Reading a nanobody interface with human deoxyribonuclease-1

Target, human deoxyribonuclease-1: LKIAAFNIQTFGETKMSNATLVSYIVQILSRYDIALVQEVRDSHLTAVGKLLDNLNQDAPDTYHYVVSEPLGRNSYKERYLFVYRPDQVSAVDSYYYDDGCEPCGNDTFNREPAIVRFFSRFTEVREFAIVPLHAAPGDAVAEIDALYDVYLDVQEKWGLEDVMLMGDFNAGCSYVRPSQWSSIRLWTSPTFQWLIPDSADTTATPTHCAYDRIVVAGMLLRGAVVPDSALPFNFQAAYGLSDQLAQAISDHYPVEVMLK

Starting nanobody: QWQLVESGGGLVQAGGSLRLSCTASGFTSEVNRMGWYRQTAGNEREWVALISRGGSTDYADSVKGRFTISRDNAKNTVYLQMNSLKPEDTAVYYCTADMQSGGMIANEYWGQGTPVTVSS

In silico complex, binder last:
């Protein structure tokens, strides 16, 4: 089972109107049994519909989807989009994280996780949750730390220990400095295994940063990870693309992992 | 087996009116939003209007003030009243319905389409 998180920079009707970009995006996403797409700006789901039409161009129902409401504190809103192969995996439940914690105060997340519970007979883990995050860059430390509380919430609501937390955490360079890692419970707790190291380059730009991450918890899920399978997919190198074309697709690479 | 069945398309003079309807049946999950897209020859599908189960409506700018979407939840039927029709409204009109899962939108389904021709 191959799973990825892909921040597709400004995914919307404009990007999806370019047939060349559509072709590459479909080619990238077709690698995966589950793909989380972030930075979806699509108020009427026209671009999402076009993406699914293209993913399903050879046969109906090759891909299904689950997509969140537009999320964000202000007028700039994004959706979390999951596309998945229904012959390989089922989306069996979902909810939004509610960070109205009274002791914690106000809303922690700019874009609260839209959590999806998956089942697959083709993995040793069988059942696991995916917790997506596109962290606000200026609040990356606080939002990544708060994913610890999201993990606890998933355990309470579903009795499920096997959880994958993934997306563009902005978890590197100037947004999370080396001295700040000690205040991030998701990093310091031995419960969590970070599969994308801080030495990775998840950007399709000259900047070398590990913004995009995959973090796993639970004995079955951690044991199901195929060794050395968690890495960025450098689609620029794989497809022989110019810098200009690669950045027109996105300024991020997908981060991917395989489960056995 | 699920179905989305459109009706009410046809030929109409510019300035005229048509009323489209679409009935959803056979879905195993609760139908959430219903709506309409349209496609002109050689072009991409264009969103027209949506209505939630609670009755909240939204319209494309090109049809605001001319088209009205409404819904009968007991019949799982959506209607599109199209007034002051223009030749540029000529298209195949597709009914859509989505399902809800935990407050999220899951999979969108499409009818076969009903053609509308507006003659000048």
């Amino acid at each position: 089972l191959k799973i990825a998180a892909f921040n597709i920079q400004t995914f919307g009707e404009t990007k999806m109107s370019n047939a060349t970009l559509v072709s590459y995006i479909v080619q990238i996403l077709s690698r995966y049994d589950i793909a989380l797409v972030q930075e979806v700006r699509d108020s009427h789901l026209t671009a999402v519909g076009k993406l699914l039409d293209n993913l399903n161009q050879d046969a109906p129902d090759t891909y299904h989807y689950v997509v969140s409401e537009p999320l964000g504190r202000n007028s700039y809103k994004e959706r979390y989009l999951f596309v998945y192969r229904p012959d390989q995996v089922s989306a069996v439940d979902s909810y939004y994280y509610d960070d109205g914690c009274e002791p914690c105060g106000n809303d922690t997340f700019n874009r609260e996780p839209a959590i999806v519970r998956f089942f697959s007979r083709f993995t040793e883990v069988r059942e696991f949750a995916i917790v997506p995050l596109h962290a606000a860059p200026g609040d990356a430390v606080a939002e990544i730390d708060a994913l610890y509380d999201v993990y606890l919430d998933v355990q309470e609501k579903w009795g499920l220990e096997d959880v994958m937390l993934m997306g563009d955490f902005n978890a590197g360079c100037s947004y999370v400095r080396p001295s700040q890692w000690s205040s991030i419970r998701l990093w310091t707790s031995p419960t969590f295994q970070w599969l994308i190291p801080d030495s990775a380059d998840t950007t399709a730009t000259p900047t070398h940063c590990a913004y995009d991450r995959i973090v796993v918890a639970g004995m079955l899920l951690r044991g199901a990870v195929v060794p050395d399978s968690a890495l960025p997919f450098n689609f620029q190198a794989a497809y022989g693309l110019s810098d200009q074309l690669a950045q027109a697709i996105s300024d991020h690479y997908p981060v991917e992992v395989m489960l056995k | 087996q699920w179905q989305l069945v459109e009706s009410g398309g046809g030929l109409v003079q510019a300035g005229g009116s048509l009323r489209l309807s679409c009935t959803a049946s056979g879905f195993t999950s609760e139908v959430n939003r219903m709506g309409w897209y349209r496609q002109t020859a050689g072009n991409e599908r264009e969103w027209v209007a949506l209505i939630s189960r609670g009755g909240s409506t939204d319209y494309a700018d090109s049809v605001k003030g001319r088209f009205t979407i409404s819904r009968d939840n007991a019949k799982n039927t959506v209607y599109l009243q199209m007034n002051s029709l223009k030749p540029e409204d000529t298209a195949v009109y597709y009914c859509t319905a989505d399902m809800q899962s935990g407050g999220m939108i899951a999979n969108e389904y499409w009818g076969q389409g009903t053609p509308v021709t507006v003659s000048s």

The site centres on two target strands, H64 to V67 and D93 to Y96, flanked by H44 and a helix bearing K50 and D53. The binder lays its CDR3 loop along the strands, while its framework meets H44 and forms salt bridges with the helix. Residues are numbered sequentially along each chain, not by an antibody scheme. All structures and effects on binding are computed judgments of a predicted interface, not measurements.

1. The replacement T28V, in the binder's CDR1, ranks lower than the starting design. T28 has no steady contact with the target, yet with valine the binder cannot be placed reliably. Valine keeps threonine's shape and loses its hydroxyl, which may matter to the loop itself, but the contacts offer no explanation. The starting design is kept.

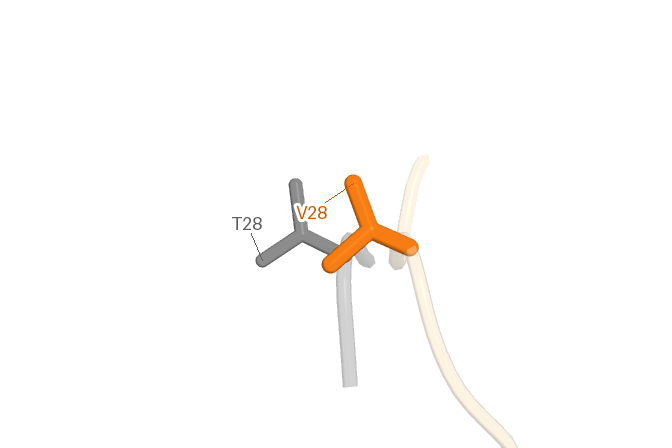
T28V laid onto the earlier pose, old side chain gray and new orange, with no target residue (blue in other close-ups) near enough to draw. These views use one predicted model apiece and draw its polar contacts as dashes; only those that persist from model to model count as bonds in the text.

2. With G103A and I105T, both in CDR3, the modelled interaction gets stronger. G103 made a backbone hydrogen bond to target Y96; alanine instead rests against that ring and pairs its backbone with target S94. T105 keeps isoleucine's backbone bond and packing with target V67 but gives up target L45. Between them, binder M104 trades target Y95 for V67, S68 and F82. The loop may sit better along the strands, though neither replacement can be credited alone. This becomes the best design so far.

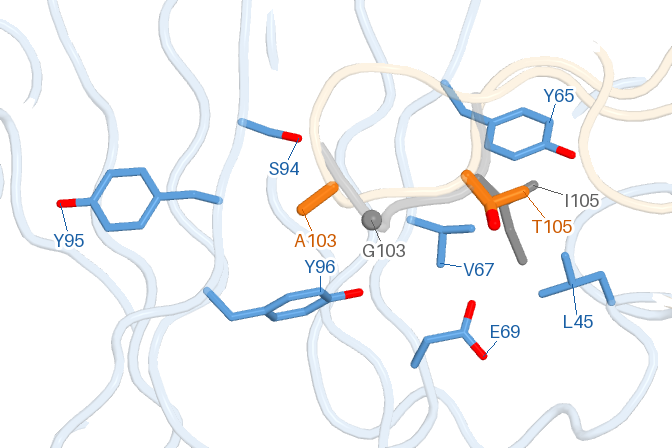
G103A and I105T with target L45, V67, S94 and Y96.

3. Adding T28V and N32L makes the design rank far lower, and both are dropped. Neither CDR1 residue had a steady target partner, and the variant has no dependable pose. Exchanging polar side chains for hydrophobic ones may disturb the loop, but no lost contact at these positions accounts for the result.

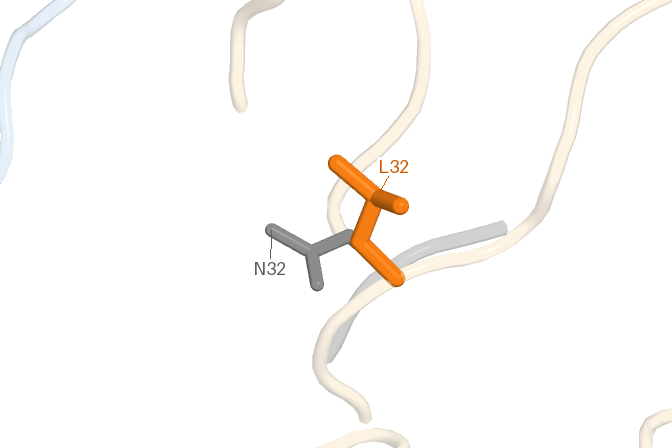
N32L laid onto the earlier pose, with no target residue close enough to draw.

4. The pair R33N and A103G is predicted to be very harmful and is not kept. Binder R33 sat near the like charge of target R79, so a neutral residue might seem useful. Glycine at 103, however, removes the methyl group that met target Y96 and makes the backbone more flexible. That loss is a plausible cause, although the variant's placement is too uncertain to check it.

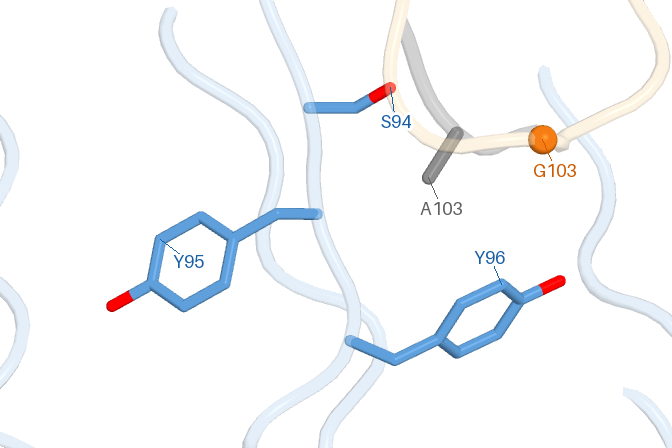
A103G with target S94, Y95 and Y96.

5. S101N, M104V and N107L together leave the modelled interaction much weaker, and the best design so far stands. Binder M104 reached into a largely hydrophobic patch including target V66, V67, A114 and V116, which short, branched valine probably cannot fill. Binder S101 and N107 hydrogen-bonded to target S94 and Y65, respectively, and leucine has no polar side chain to offer. No reliable pose emerges to separate these effects.

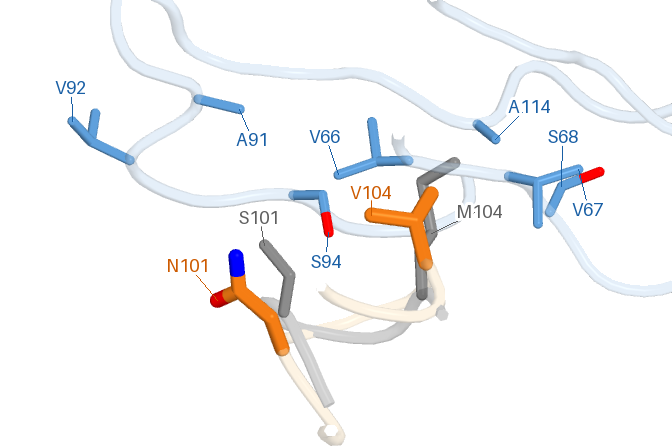
M104V and S101N with target V66, V67, S68, A91, S94 and A114.

6. A design carrying R33K, A103G and E108D ranks far lower and is set aside. Lysine retains the positive charge that lay near target R79, and glycine again removes the methyl that met target Y96. Binder E108 bonded to target Y65 through its backbone, and aspartate merely shortens the acidic side chain. With the pose unresolved, the glycine shared with design 4 is only a suspect.

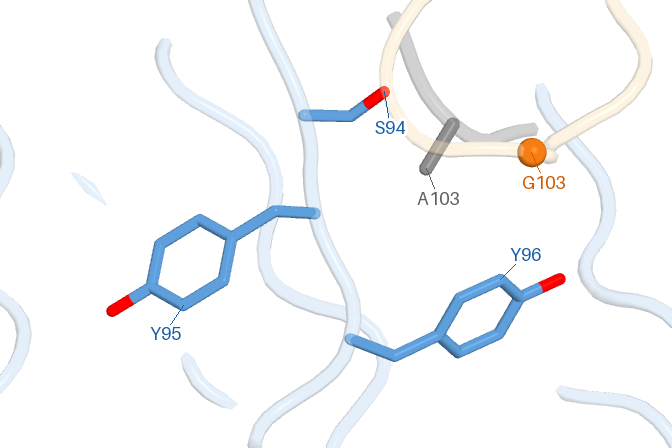
A103G beside target S94, Y95 and Y96.

7. E108R, on its own, makes the modelled interaction much stronger. The backbone hydrogen bond to target Y65 remains, and arginine adds a bond to the backbone of target H44. Its long side chain can donate hydrogen bonds to a carbonyl oxygen, which charged glutamate cannot, and this probably explains the gain. R108 joins A103 and T105 in the best design so far.

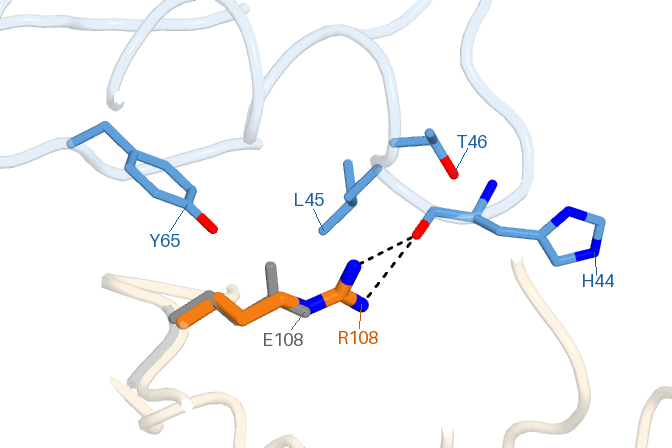
E108R with target H44, L45, T46 and Y65.

8. Combining S29I, S101L and R108E is predicted to be strongly harmful, so none is carried forward. Binder S29 had no steady contact, and S101 held target S94 through its backbone. The variant has no trustworthy pose, but undoing the arginine that reached target H44 could be explanation enough.

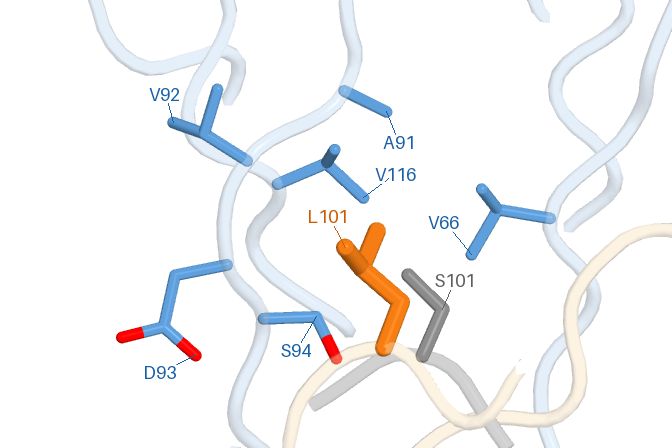
S101L with target V66, A91, V92, D93, S94 and V116.

9. S29I, A103G and R108E rank far below the best design so far and are discarded. The binder shifts: G103 only grazes target E69 and Y96, E108 has no steady partner, and position 29 still has none. Binder Y37 also loses its hydrogen bonds to target H44 and T46. New packing by binder W2 and V31 apparently fails to make up for these losses.

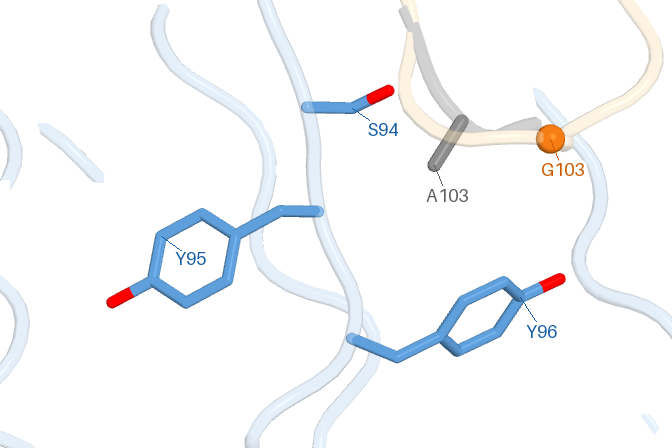
A103G and target residues S94 to Y96.

10. With T28V and S29I, the modelled interaction gets much weaker, and the pair is rejected. Neither position contacts the target steadily before or after, and binder S101 even gains a hydrogen bond to the backbone of target A91. The contacts do not explain the drop; small polar residues may help this part of CDR1 hold its shape.

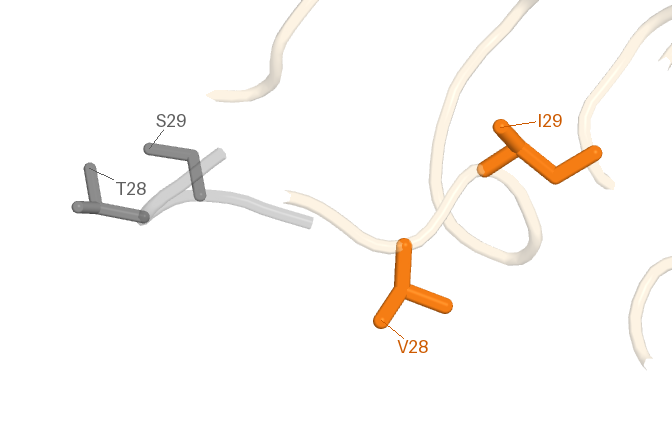
T28V and S29I, with the old binder laid onto the new pose and no target residue near enough to draw.

11. A103N, M104P and N107F send the design far down the ranking and are not retained. The binder can no longer be placed with confidence, so the reasons are inferred. Proline lacks both a backbone NH and methionine's reach toward target A114 and V116. Asparagine may crowd target Y96, and phenylalanine cannot reproduce the side-chain hydrogen bonds of N107 to target H64 and Y65.

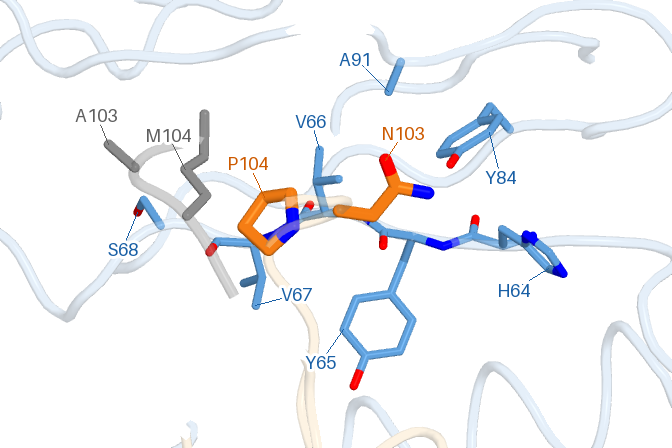
M104P and A103N laid onto the earlier pose, with target H64 to S68, Y84 and A91.

12. The set S101L, M104F and R108E is predicted to be very harmful, leaving the best design so far unchanged. L101 adds packing against target A91, V92 and D93, while F104 keeps methionine's partners and adds target V66, F82 and Y96. However, position 108 loses its bond to target H44, and binder Y37 its bond to target T46. More packing does not ensure a higher rank. Losing arginine may account for the drop, so L101 and F104 cannot be judged individually.

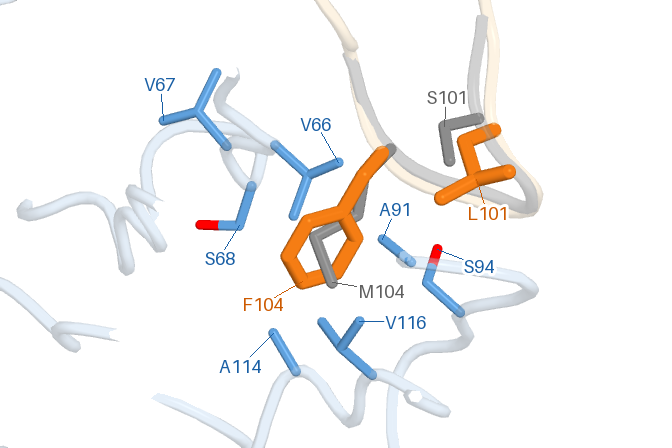
M104F and S101L with target V66, V67, A91, S94, A114 and V116.

13. With R33S, D58S and N107T, the design ranks higher. S33 removes the positive charge near target R79, plausibly easing repulsion. In CDR2, S58 only brushes target H44, to which aspartate had hydrogen-bonded. T107 gives up a hydrogen bond to target H64 but still lies against it, keeps the bonds to target Y65 and adds packing there; its branched side chain generally suits an extended strand. Binder M104 also gains target I115. The contributions cannot be separated, and all three replacements enter the best design so far.

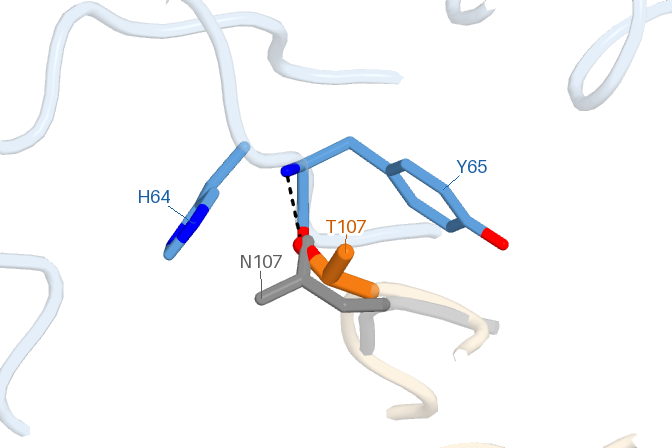
N107T with target H64 and Y65.

14. T28V with T107N weakens the modelled interaction, and neither is adopted. Asparagine regains the hydrogen bond to target H64 but loses the packing on target Y65, and binder M104 loses target I115. This fits a preference for threonine at 107. Yet V28, still without a steady contact, ranks lower by itself in design 1 and could be responsible here too.

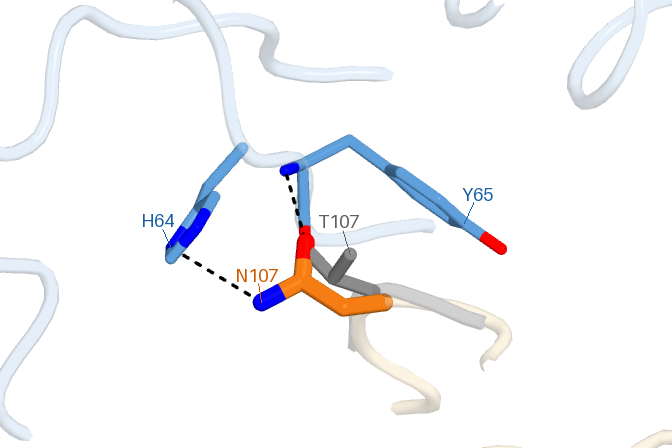
T107N with target H64 and Y65.

Design 13 is the best overall. It carries R33S, D58S, G103A, I105T, N107T and E108R, ranks far above the start and has a confidently predicted interface.

Final nanobody: QWQLVESGGGLVQAGGSLRLSCTASGFTSEVNSMGWYRQTAGNEREWVALISRGGSTSYADSVKGRFTISRDNAKNTVYLQMNSLKPEDTAVYYCTADMQSGAMTATRYWGQGTPVTVSS

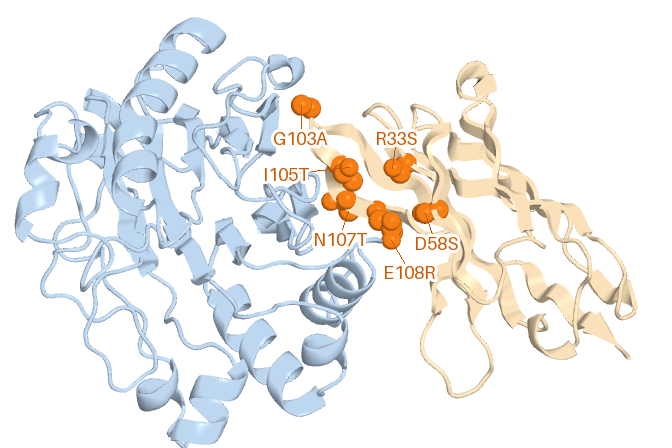
The final complex, target pale blue and binder pale orange, with side chains that differ from the start as orange spheres.

Against this target, the predictions favor a CDR3 whose backbone pairs with target S94, V67 and Y65 through binder positions 103, 105 and 107. The clearest side-chain preference is for arginine over glutamate at 108, where it reaches the backbone of target H44. Grouped replacements support a small alanine at 103 against target Y96, threonines at 105 and 107, and a long hydrophobic residue such as methionine at 104, directed toward target A114 and V116. They also suggest a small neutral residue at 33, near target R79.

In the binder's framework, aromatic Y37 and W47 meet target H44, while E44 and R45 pair with target K50 and D53, although none of these four is varied. The predictions disfavor valine at 28 and, less directly, combinations that put hydrophobic residues at 29 or 32, glycine at 103, valine or proline at 104, or large nonpolar residues at 107.